The starting design was a 118-residue nanobody (VHH) directed against YaaA, a bacterial S4 domain-containing protein. All structures and binding changes described here came from a computational model that assessed predicted interfaces, and none was measured.

Target sequence: MAQRVKIETEYIQLQQFLKLINLVSSGGEAKEIIQQGIIKVNGEVEIRRGRKLYSNDSIIIEDVDEFIII

Starting design: QVQLVESGGGLVQPGGSLRLSCAASGFTFSDYLMNWYRQVPGQGLEWVTSIFPKGTATYADSVKGRFTVSRDNPKSTVSLQMNSLKPEDTGVYYCMANVFRYGPISHWGQGTQVTVSS

Predicted complex (target, then binder):
Amino acid sequence: MAQRVKIETEYIQLQQFLKLINLVSSGGEAKEIIQQGIIKVNGEVEIRRGRKLYSNDSIIIEDVDEFIII
Amino acid sequence: QVQLVESGGGLVQPGGSLRLSCAASGFTFSDYLMNWYRQVPGQGLEWVTSIFPKGTATYADSVKGRFTVSRDNPKSTVSLQMNSLKPEDTGVYYCMANVFRYGPISHWGQGTQVTVSS
């Protein structure tokens, strides 16, 4: 079941999302993780740390954890 | 009740190797992202490597090709093999566990000293 993550803005960037959920502490760390290709946004691998995430977007990490933006 | 205990630090000459270990207890280890950080004297914490629950590993540029992280989920341990050590690798190495499935939770070990010196 996807963990719902509320945002207070129209969107957040993927790197900001990773910091928000406490997966990373820095942009450099976020960049390295994102570029490894283990993150899918709406079912497709995403390697851009600046990818905008909107309400109802789905994020899956290492095919294990799923998040949905609300 | 949560514990992370690092071991394996020590004094080593440049070019040498060390293997750090982190033993975990008190939480569901296989759900956690496991991390190594280091604190270099006079600087803040520097991220070194992470290993995801299924074994995907990521590395800081400064250690790629020299360090290898691994985890043994049944034994609740994470290891860091450090080869070709340099004086700039000197620092206190911390094991850190975090998870996002149950909300943002992080746990830190107390650290193990690594000194690379002639």
């Amino acid at each position: 079941m996807a963990q719902r993550v509320k945002i207070e803005t129209e969107y957040i960037q993927l790197q900001q999302f990773l910091k928000l959920i406490n997966l990373v502490s820095s942009g450099g760390e976020a960049k390295e993780i994102i570029q490894q290709g283990i993150i899918k946004v709406n079912g497709e691998v995403e390697i851009r740390r600046g990818r905008k995430l909107y309400s109802n977007d789905s994020i899956i990490i290492e095919d294990v954890d799923e998040f949905i933006i609300i | 009740q949560v514990q992370l205990v690092e071991s394996g630090g020590g004094l080593v000459q440049p070019g040498g190797s060390l293997r750090l270990s982190c033993a975990a207890s008190g939480f569901t280890f296989s759900d956690y992202l496991m991390n190594w950080y280091r604190q270099v004297p006079g600087q803040g914490l520097e991220w070194v490597t992470s290993i995801f629950p299924k074994g995907t590993a990521t590395y800081a540029d400064s250690v790629k090709g020299r360090f290898t992280v691994s985890r043994d989920n049944p034994k609740s341990t994470v290891s860091l093999q450090m080869n070709s050590l340099k004086p700039e690798d000197t620092g206190v190495y911390y094991c850190m566990a975090n998870v996002f499935r149950y909300g943002p939770i992080s746990h830190w070990g107390q650290g193990t000293q690594v000194t690379v010196s002639s």

Residues are numbered sequentially along each chain, without an antibody numbering scheme. The nanobody met the target with CDR2, CDR3 and part of its framework. In CDR2, F52 lay against target L23, I33, I38, I61 and E62, while K54, G55 and T56 made backbone hydrogen bonds to target E62. In CDR3, N98 hydrogen-bonded to the backbone of target N22, and F100 covered a largely hydrophobic patch around target I21 and L23. L33 of CDR1 also touched target L23. Framework residues Y37, W47 and K64 engaged the target's helical glutamates, E29 and E32.

## Variant 1: F52->I

The CDR2 mutation F52->I was predicted to underperform the current lead, at this point the starting design, by a wide margin. The phenylalanine ring had spanned target L23, I33, I38, I61 and E62, whereas the variant could not be placed reliably. Isoleucine is also hydrophobic but is shorter and branched, suggesting that the shape of the ring mattered.

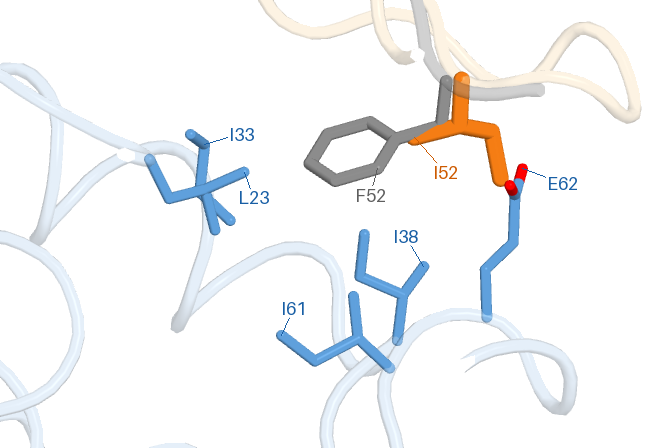
F52->I laid onto the earlier design's pose, with the old side chain in gray, the new one in orange and target L23, I33, I38, I61 and E62 in blue. These views use one predicted model apiece and draw its polar contacts as dashes; the text counts only contacts that most of the models share.

## Variant 2: R101->E

For R101->E in CDR3, the predicted binding outlook was strongly negative. Arginine had only grazed target Q3, V64 and D65, yet no dependable pose emerged with glutamate. Such light contacts explain little, although reversing the charge may have introduced repulsion from target D65 and its acidic neighbours.

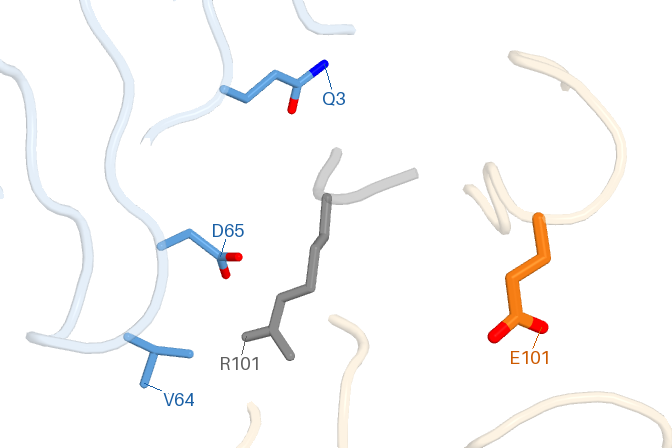
R101->E laid onto the earlier design's pose, with target Q3, V64 and D65.

## Variant 3: F100->H

When it came to F100->H in CDR3, predicted binding got worse. Phenylalanine had rested on target I21, L23, D65 and F67, with a backbone hydrogen bond to target Q3. The variant's placement was uncertain, but histidine's polar ring was plausibly a poorer partner for this mostly nonpolar patch.

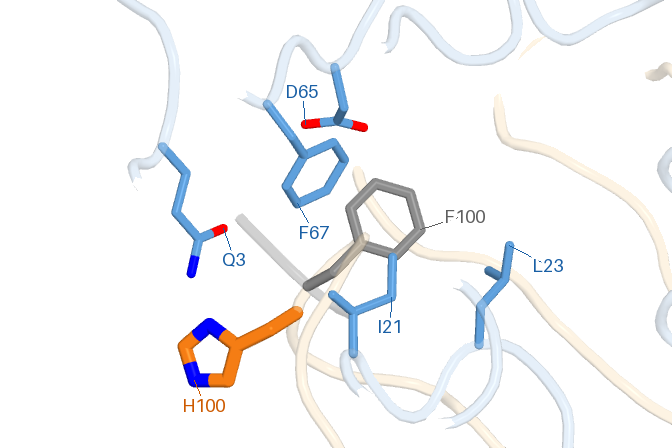
F100->H laid onto the earlier design's pose, with target Q3, I21, L23, D65 and F67.

## Variant 4: K54->S

With K54->S in CDR2, the nanobody was predicted to grip the target far less well. Lysine had lain along target E62 and V64 and made a backbone hydrogen bond to the former; serine gave no trustworthy pose. Because serine retains the backbone, the loss more likely reflected the missing long side chain or its positive charge beside an acidic loop.

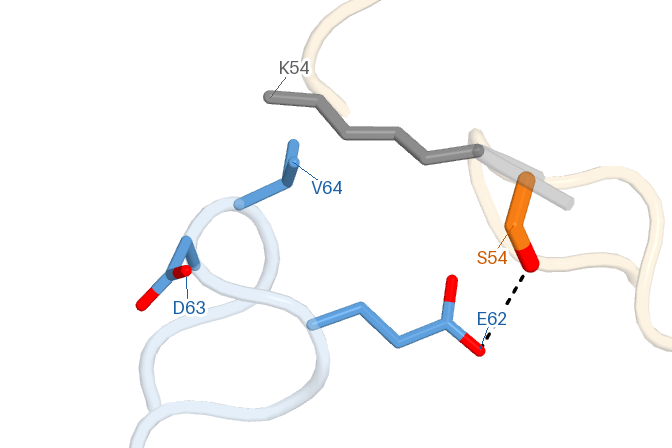
K54->S shown with target E62, D63 and V64.

## Variant 5: F52->H

The substitution F52->H was predicted to underperform the current lead. The model could not settle on a pose, leaving the fate of the contacts with target L23, I33, I38, I61 and E62 unknown. The penalty was milder than with isoleucine, perhaps because histidine kept a flat ring, though a smaller and more polar one.

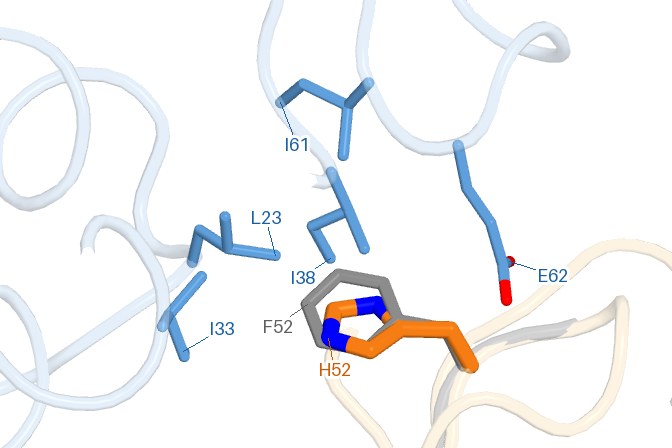
F52->H laid onto the earlier design's pose, with target L23, I33, I38, I61 and E62.

## Variant 6: F52->R

The computed outlook for F52->R was markedly unfavorable, and the complex had no well-defined arrangement. Although target E62 offered a possible charge partner, phenylalanine's other contacts had been with leucine and isoleucines. A flexible, charged side chain would probably be costly to bury among them.

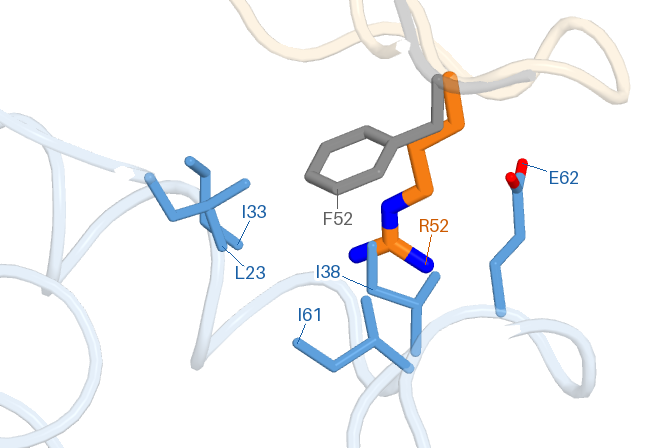
F52->R laid onto the earlier design's pose, with target L23, I33, I38, I61 and E62.

## Variant 7: F100->G

In the case of F100->G, predicted binding became much worse, and no reliable pose was obtained. Glycine left no side chain to cover target I21, L23 and F67. It may also have made CDR3 more flexible and thus harder to hold in a binding conformation.

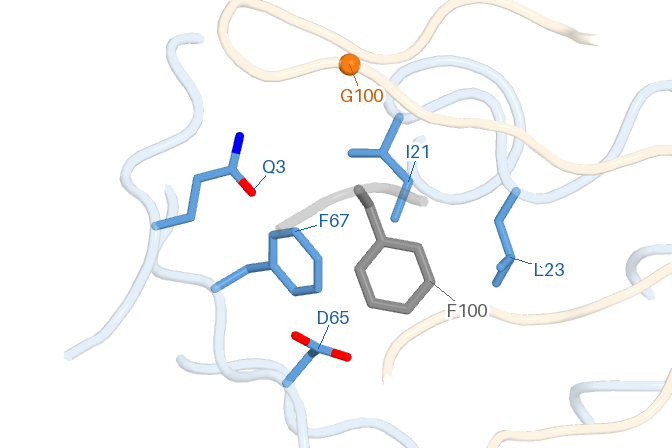
F100->G laid onto the earlier design's pose, with target Q3, I21, L23, D65 and F67.

## Variant 8: F100->E

With F100->E, the modelled grip on the target was far weaker, and the binder's position remained unresolved. In the original arrangement, a carboxylate would have faced hydrophobic target I21, L23 and F67 and the like-charged D65. Both the loss of hydration and the repulsion would be expected to oppose binding.

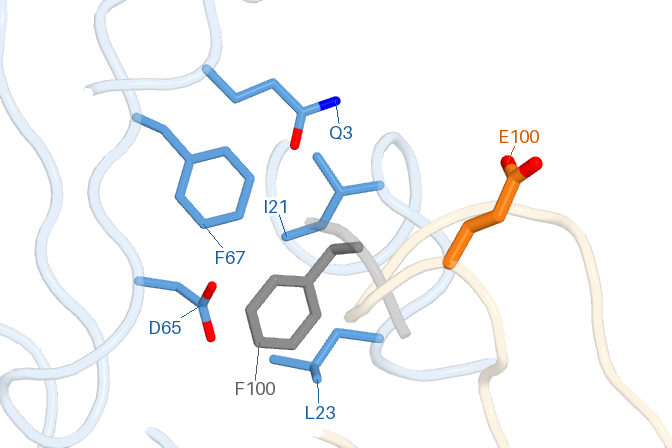
F100->E laid onto the earlier design's pose, with target Q3, I21, L23, D65 and F67.

## Variant 9: A57->P

The CDR2 mutation A57->P roughly matched the current lead in predicted binding and was not retained. Alanine and proline each made only glancing contact with target Q36. This peripheral position apparently tolerated proline's restricted backbone without benefiting from it.

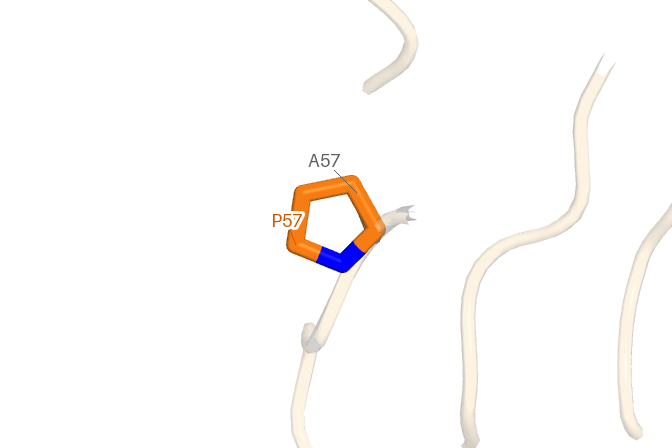
A57->P, with no target residue close enough to be drawn.

## Variant 10: F100->V

For F100->V, the predicted binding outlook was positive, and the variant became the current lead. Valine kept the packing against target I21, L23 and F67 and added V64, while giving up the contact with D65 and the backbone hydrogen bond to Q3.

The contacts of CDR2 shifted as well. Binder F52 left target I61 and met D63, binder K54 and G55 gained backbone hydrogen bonds to that aspartate, and binder T56 lost a hydrogen bond to target E62. A compact hydrophobic side chain may have covered the patch while letting the neighbouring loop seat differently.

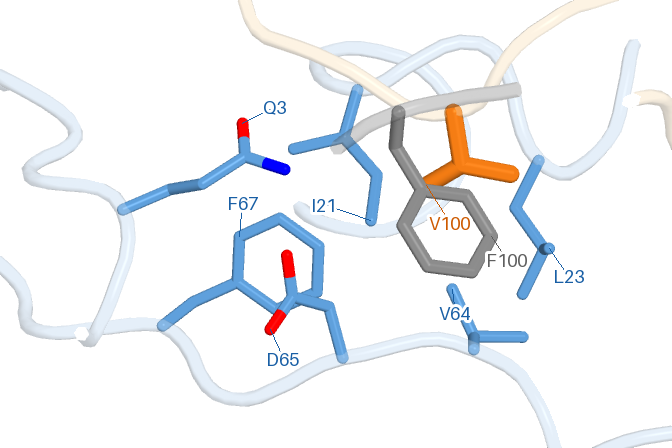
F100->V shown with target Q3, I21, L23, V64, D65 and F67.

## Variant 11: F52->Y

When F52->Y was added, predicted binding got better, and this variant took over as the current lead, carrying V100 with it. Tyrosine touched the same target residues as phenylalanine had in the preceding lead: L23, I38, D63 and V64. Elsewhere, binder Y59 and D61 gained backbone hydrogen bonds to target Q36 and E32, respectively, while binder T58 lost contact with target I33. The hydroxyl had no identified hydrogen-bond partner, so the benefit may have come from a small adjustment in how the nanobody sat.

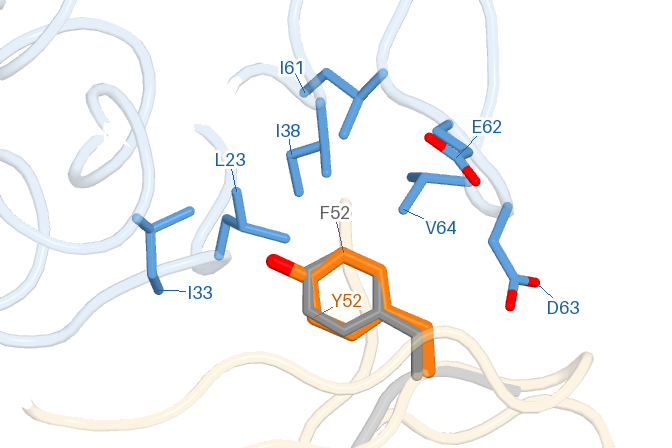
F52->Y shown with target L23, I33, I38, I61, E62, D63 and V64.

## Variant 12: N98->I

With N98->I in CDR3, the nanobody was expected to hold the target less well than the current lead did. Asparagine had hydrogen-bonded to the backbone of target N22, whereas isoleucine, lacking a polar group, merely brushed N22 and L23. Binder Y52 also lost its packing on target L23, and binder T56 its hydrogen bonds to target D63. The asparagine bond may therefore have helped to position the wider interface.

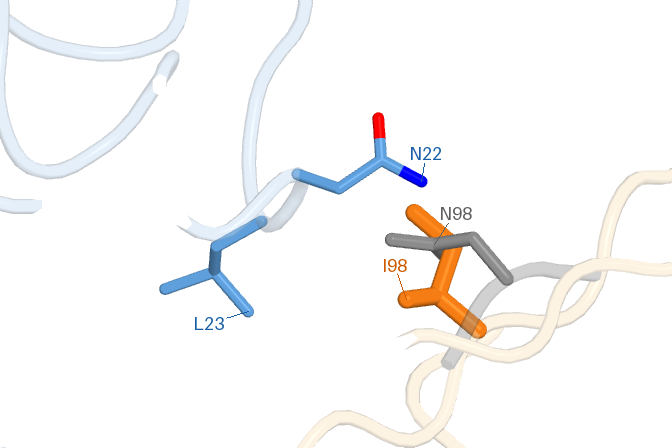
N98->I shown with target N22 and L23.

## Variant 13: Y52->I

The substitution Y52->I was predicted to fall far short of the current lead. Tyrosine had bridged target L23, I38, D63 and V64, and isoleucine again yielded no credible pose. Its poor showing in two backgrounds supported the inference that this site favors a broad aromatic ring.

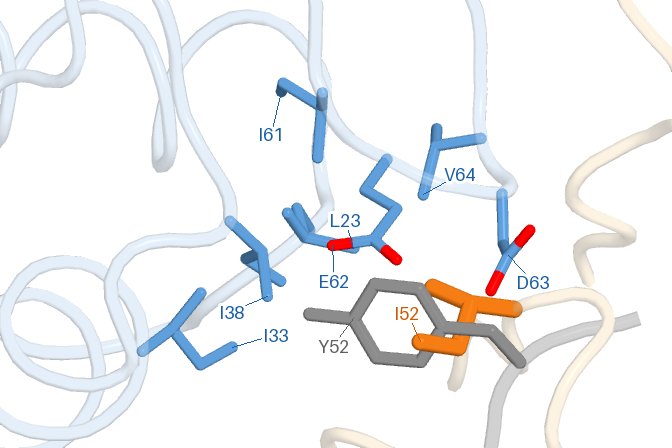
Y52->I shown with target L23, I33, I38, I61, E62, D63 and V64.

## Variant 14: Y102->P

For Y102->P in CDR3, the computed binding outlook was about neutral, and the current lead was kept. Tyrosine had contacted target V5 and hydrogen-bonded to the backbone of target K6. Proline gave up both and rested on target I21 instead. The new contact may have offset the losses, or the hydrogen bond may have contributed little.

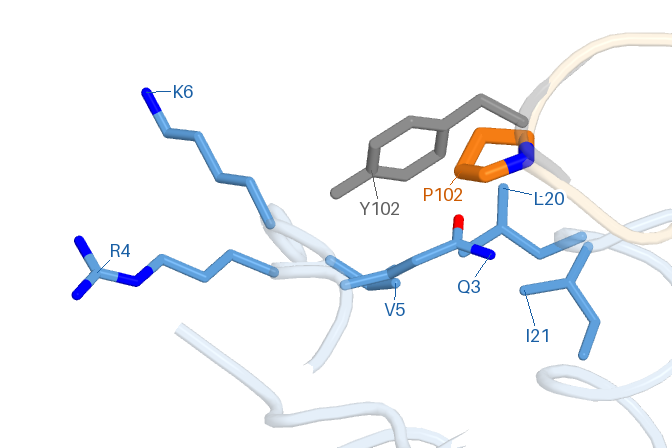
Y102->P shown with target Q3, R4, V5, K6, L20 and I21.

## Variant 15: V100->F

When it came to the reversion V100->F, predicted binding got much worse. In the current lead, valine sat on target I21, L23 and V64; phenylalanine kept the last two but exchanged I21 for N22. Binder W47 lost contact with target I33, and the backbone hydrogen bonds from binder Y59 and D61 to target Q36 and E32 disappeared. A regained salt bridge between binder K64 and target E32 did not compensate. The bulkier ring seemed to disturb the fit well beyond its own site.

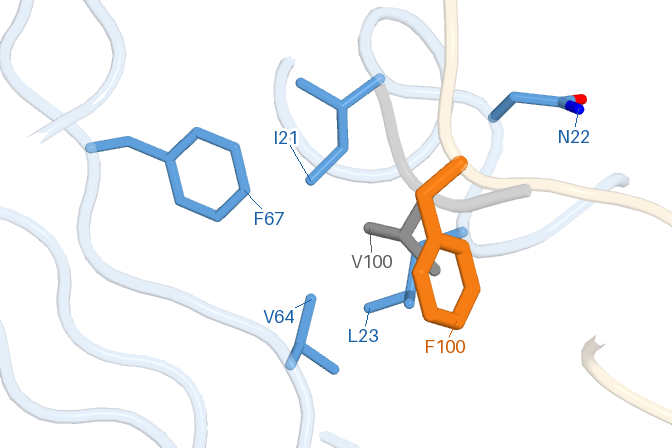
V100->F shown with target I21, N22, L23, V64 and F67.

## Variant 16: Y102->I

With Y102->I, the nanobody was predicted to grip the target better, and the variant became the current lead, retaining Y52 and V100. Isoleucine preserved the packing on target V5 and lost the hydrogen bond to the backbone of target K6. As with proline, that bond appeared dispensable. An aliphatic side chain may fit the valine more closely, but the contacts alone did not explain the gain.

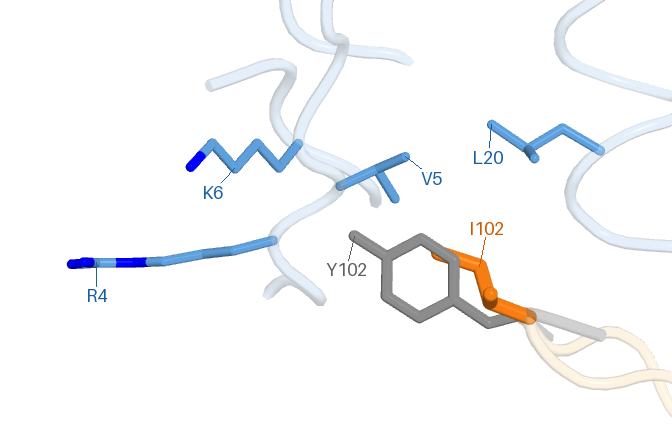
Y102->I shown with target R4, V5, K6 and L20.

## Variant 17: G55->A

The CDR2 mutation G55->A was predicted to underperform the current lead. Both residues made the backbone hydrogen bond to target D63, so the contacts offered no explanation. Glycine permits backbone angles that are unfavorable for alanine, and the added methyl group may have strained the loop.

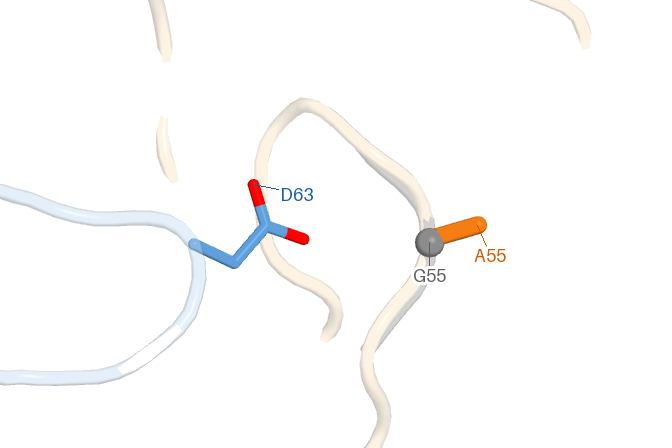
G55->A shown with target D63.

## Variant 18: N98->L

For N98->L, the predicted binding outlook was sharply negative. Leucine lay against target N22 but could not reproduce asparagine's hydrogen bond to its backbone, and neighbouring binder V99 lost its own backbone hydrogen bond to N22. Together with the isoleucine variant, this suggested that nonpolar contact could not replace hydrogen bonding here.

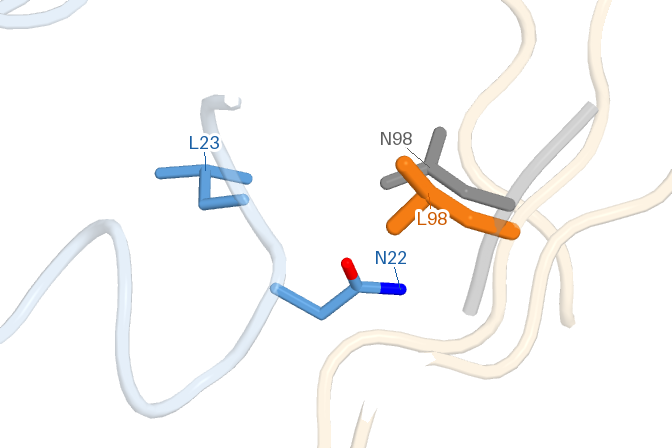
N98->L shown with target N22 and L23.

## The final design and the target's preferences

The best design overall was variant 16, which combined F100->V, F52->Y and Y102->I. Its predicted binding was far better than that of the starting design, although confidence in the modelled interface was only moderate.

Final design: QVQLVESGGGLVQPGGSLRLSCAASGFTFSDYLMNWYRQVPGQGLEWVTSIYPKGTATYADSVKGRFTVSRDNPKSTVSLQMNSLKPEDTGVYYCMANVVRIGPISHWGQGTQVTVSS

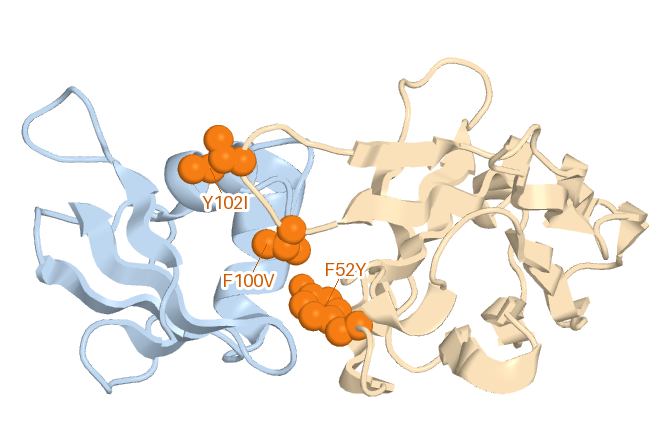
The whole final complex, with the target in pale blue, the binder in pale orange and the side chains that differ from the start as orange spheres.

The predictions favored hydrophobic side chains of particular shapes around target L23. Binder position 52 called for a large aromatic ring across target L23, I38, D63 and V64, with tyrosine ahead of phenylalanine. Position 100 was best served by compact valine against target I21, L23 and V64, and position 102 by isoleucine against target V5.

Polar contacts flanked this core. The predictions favored keeping binder N98, which bonded to the backbone of target N22, and binder K54 and G55, which joined T56 in bonding to target D63. Binder Y37, W47, T58, Y59 and D61 covered the target helix bearing E29, E32 and Q36, but their side-chain preferences went untested.

On this computed evidence, a binder should avoid isoleucine, histidine or arginine at 52; glycine, polar residues or a bulky ring at 100; and aliphatic replacements at 98. The predictions also weighed against adding a side chain at 55, shortening K54 to serine, or reversing the charge of R101 near the target's acidic residues.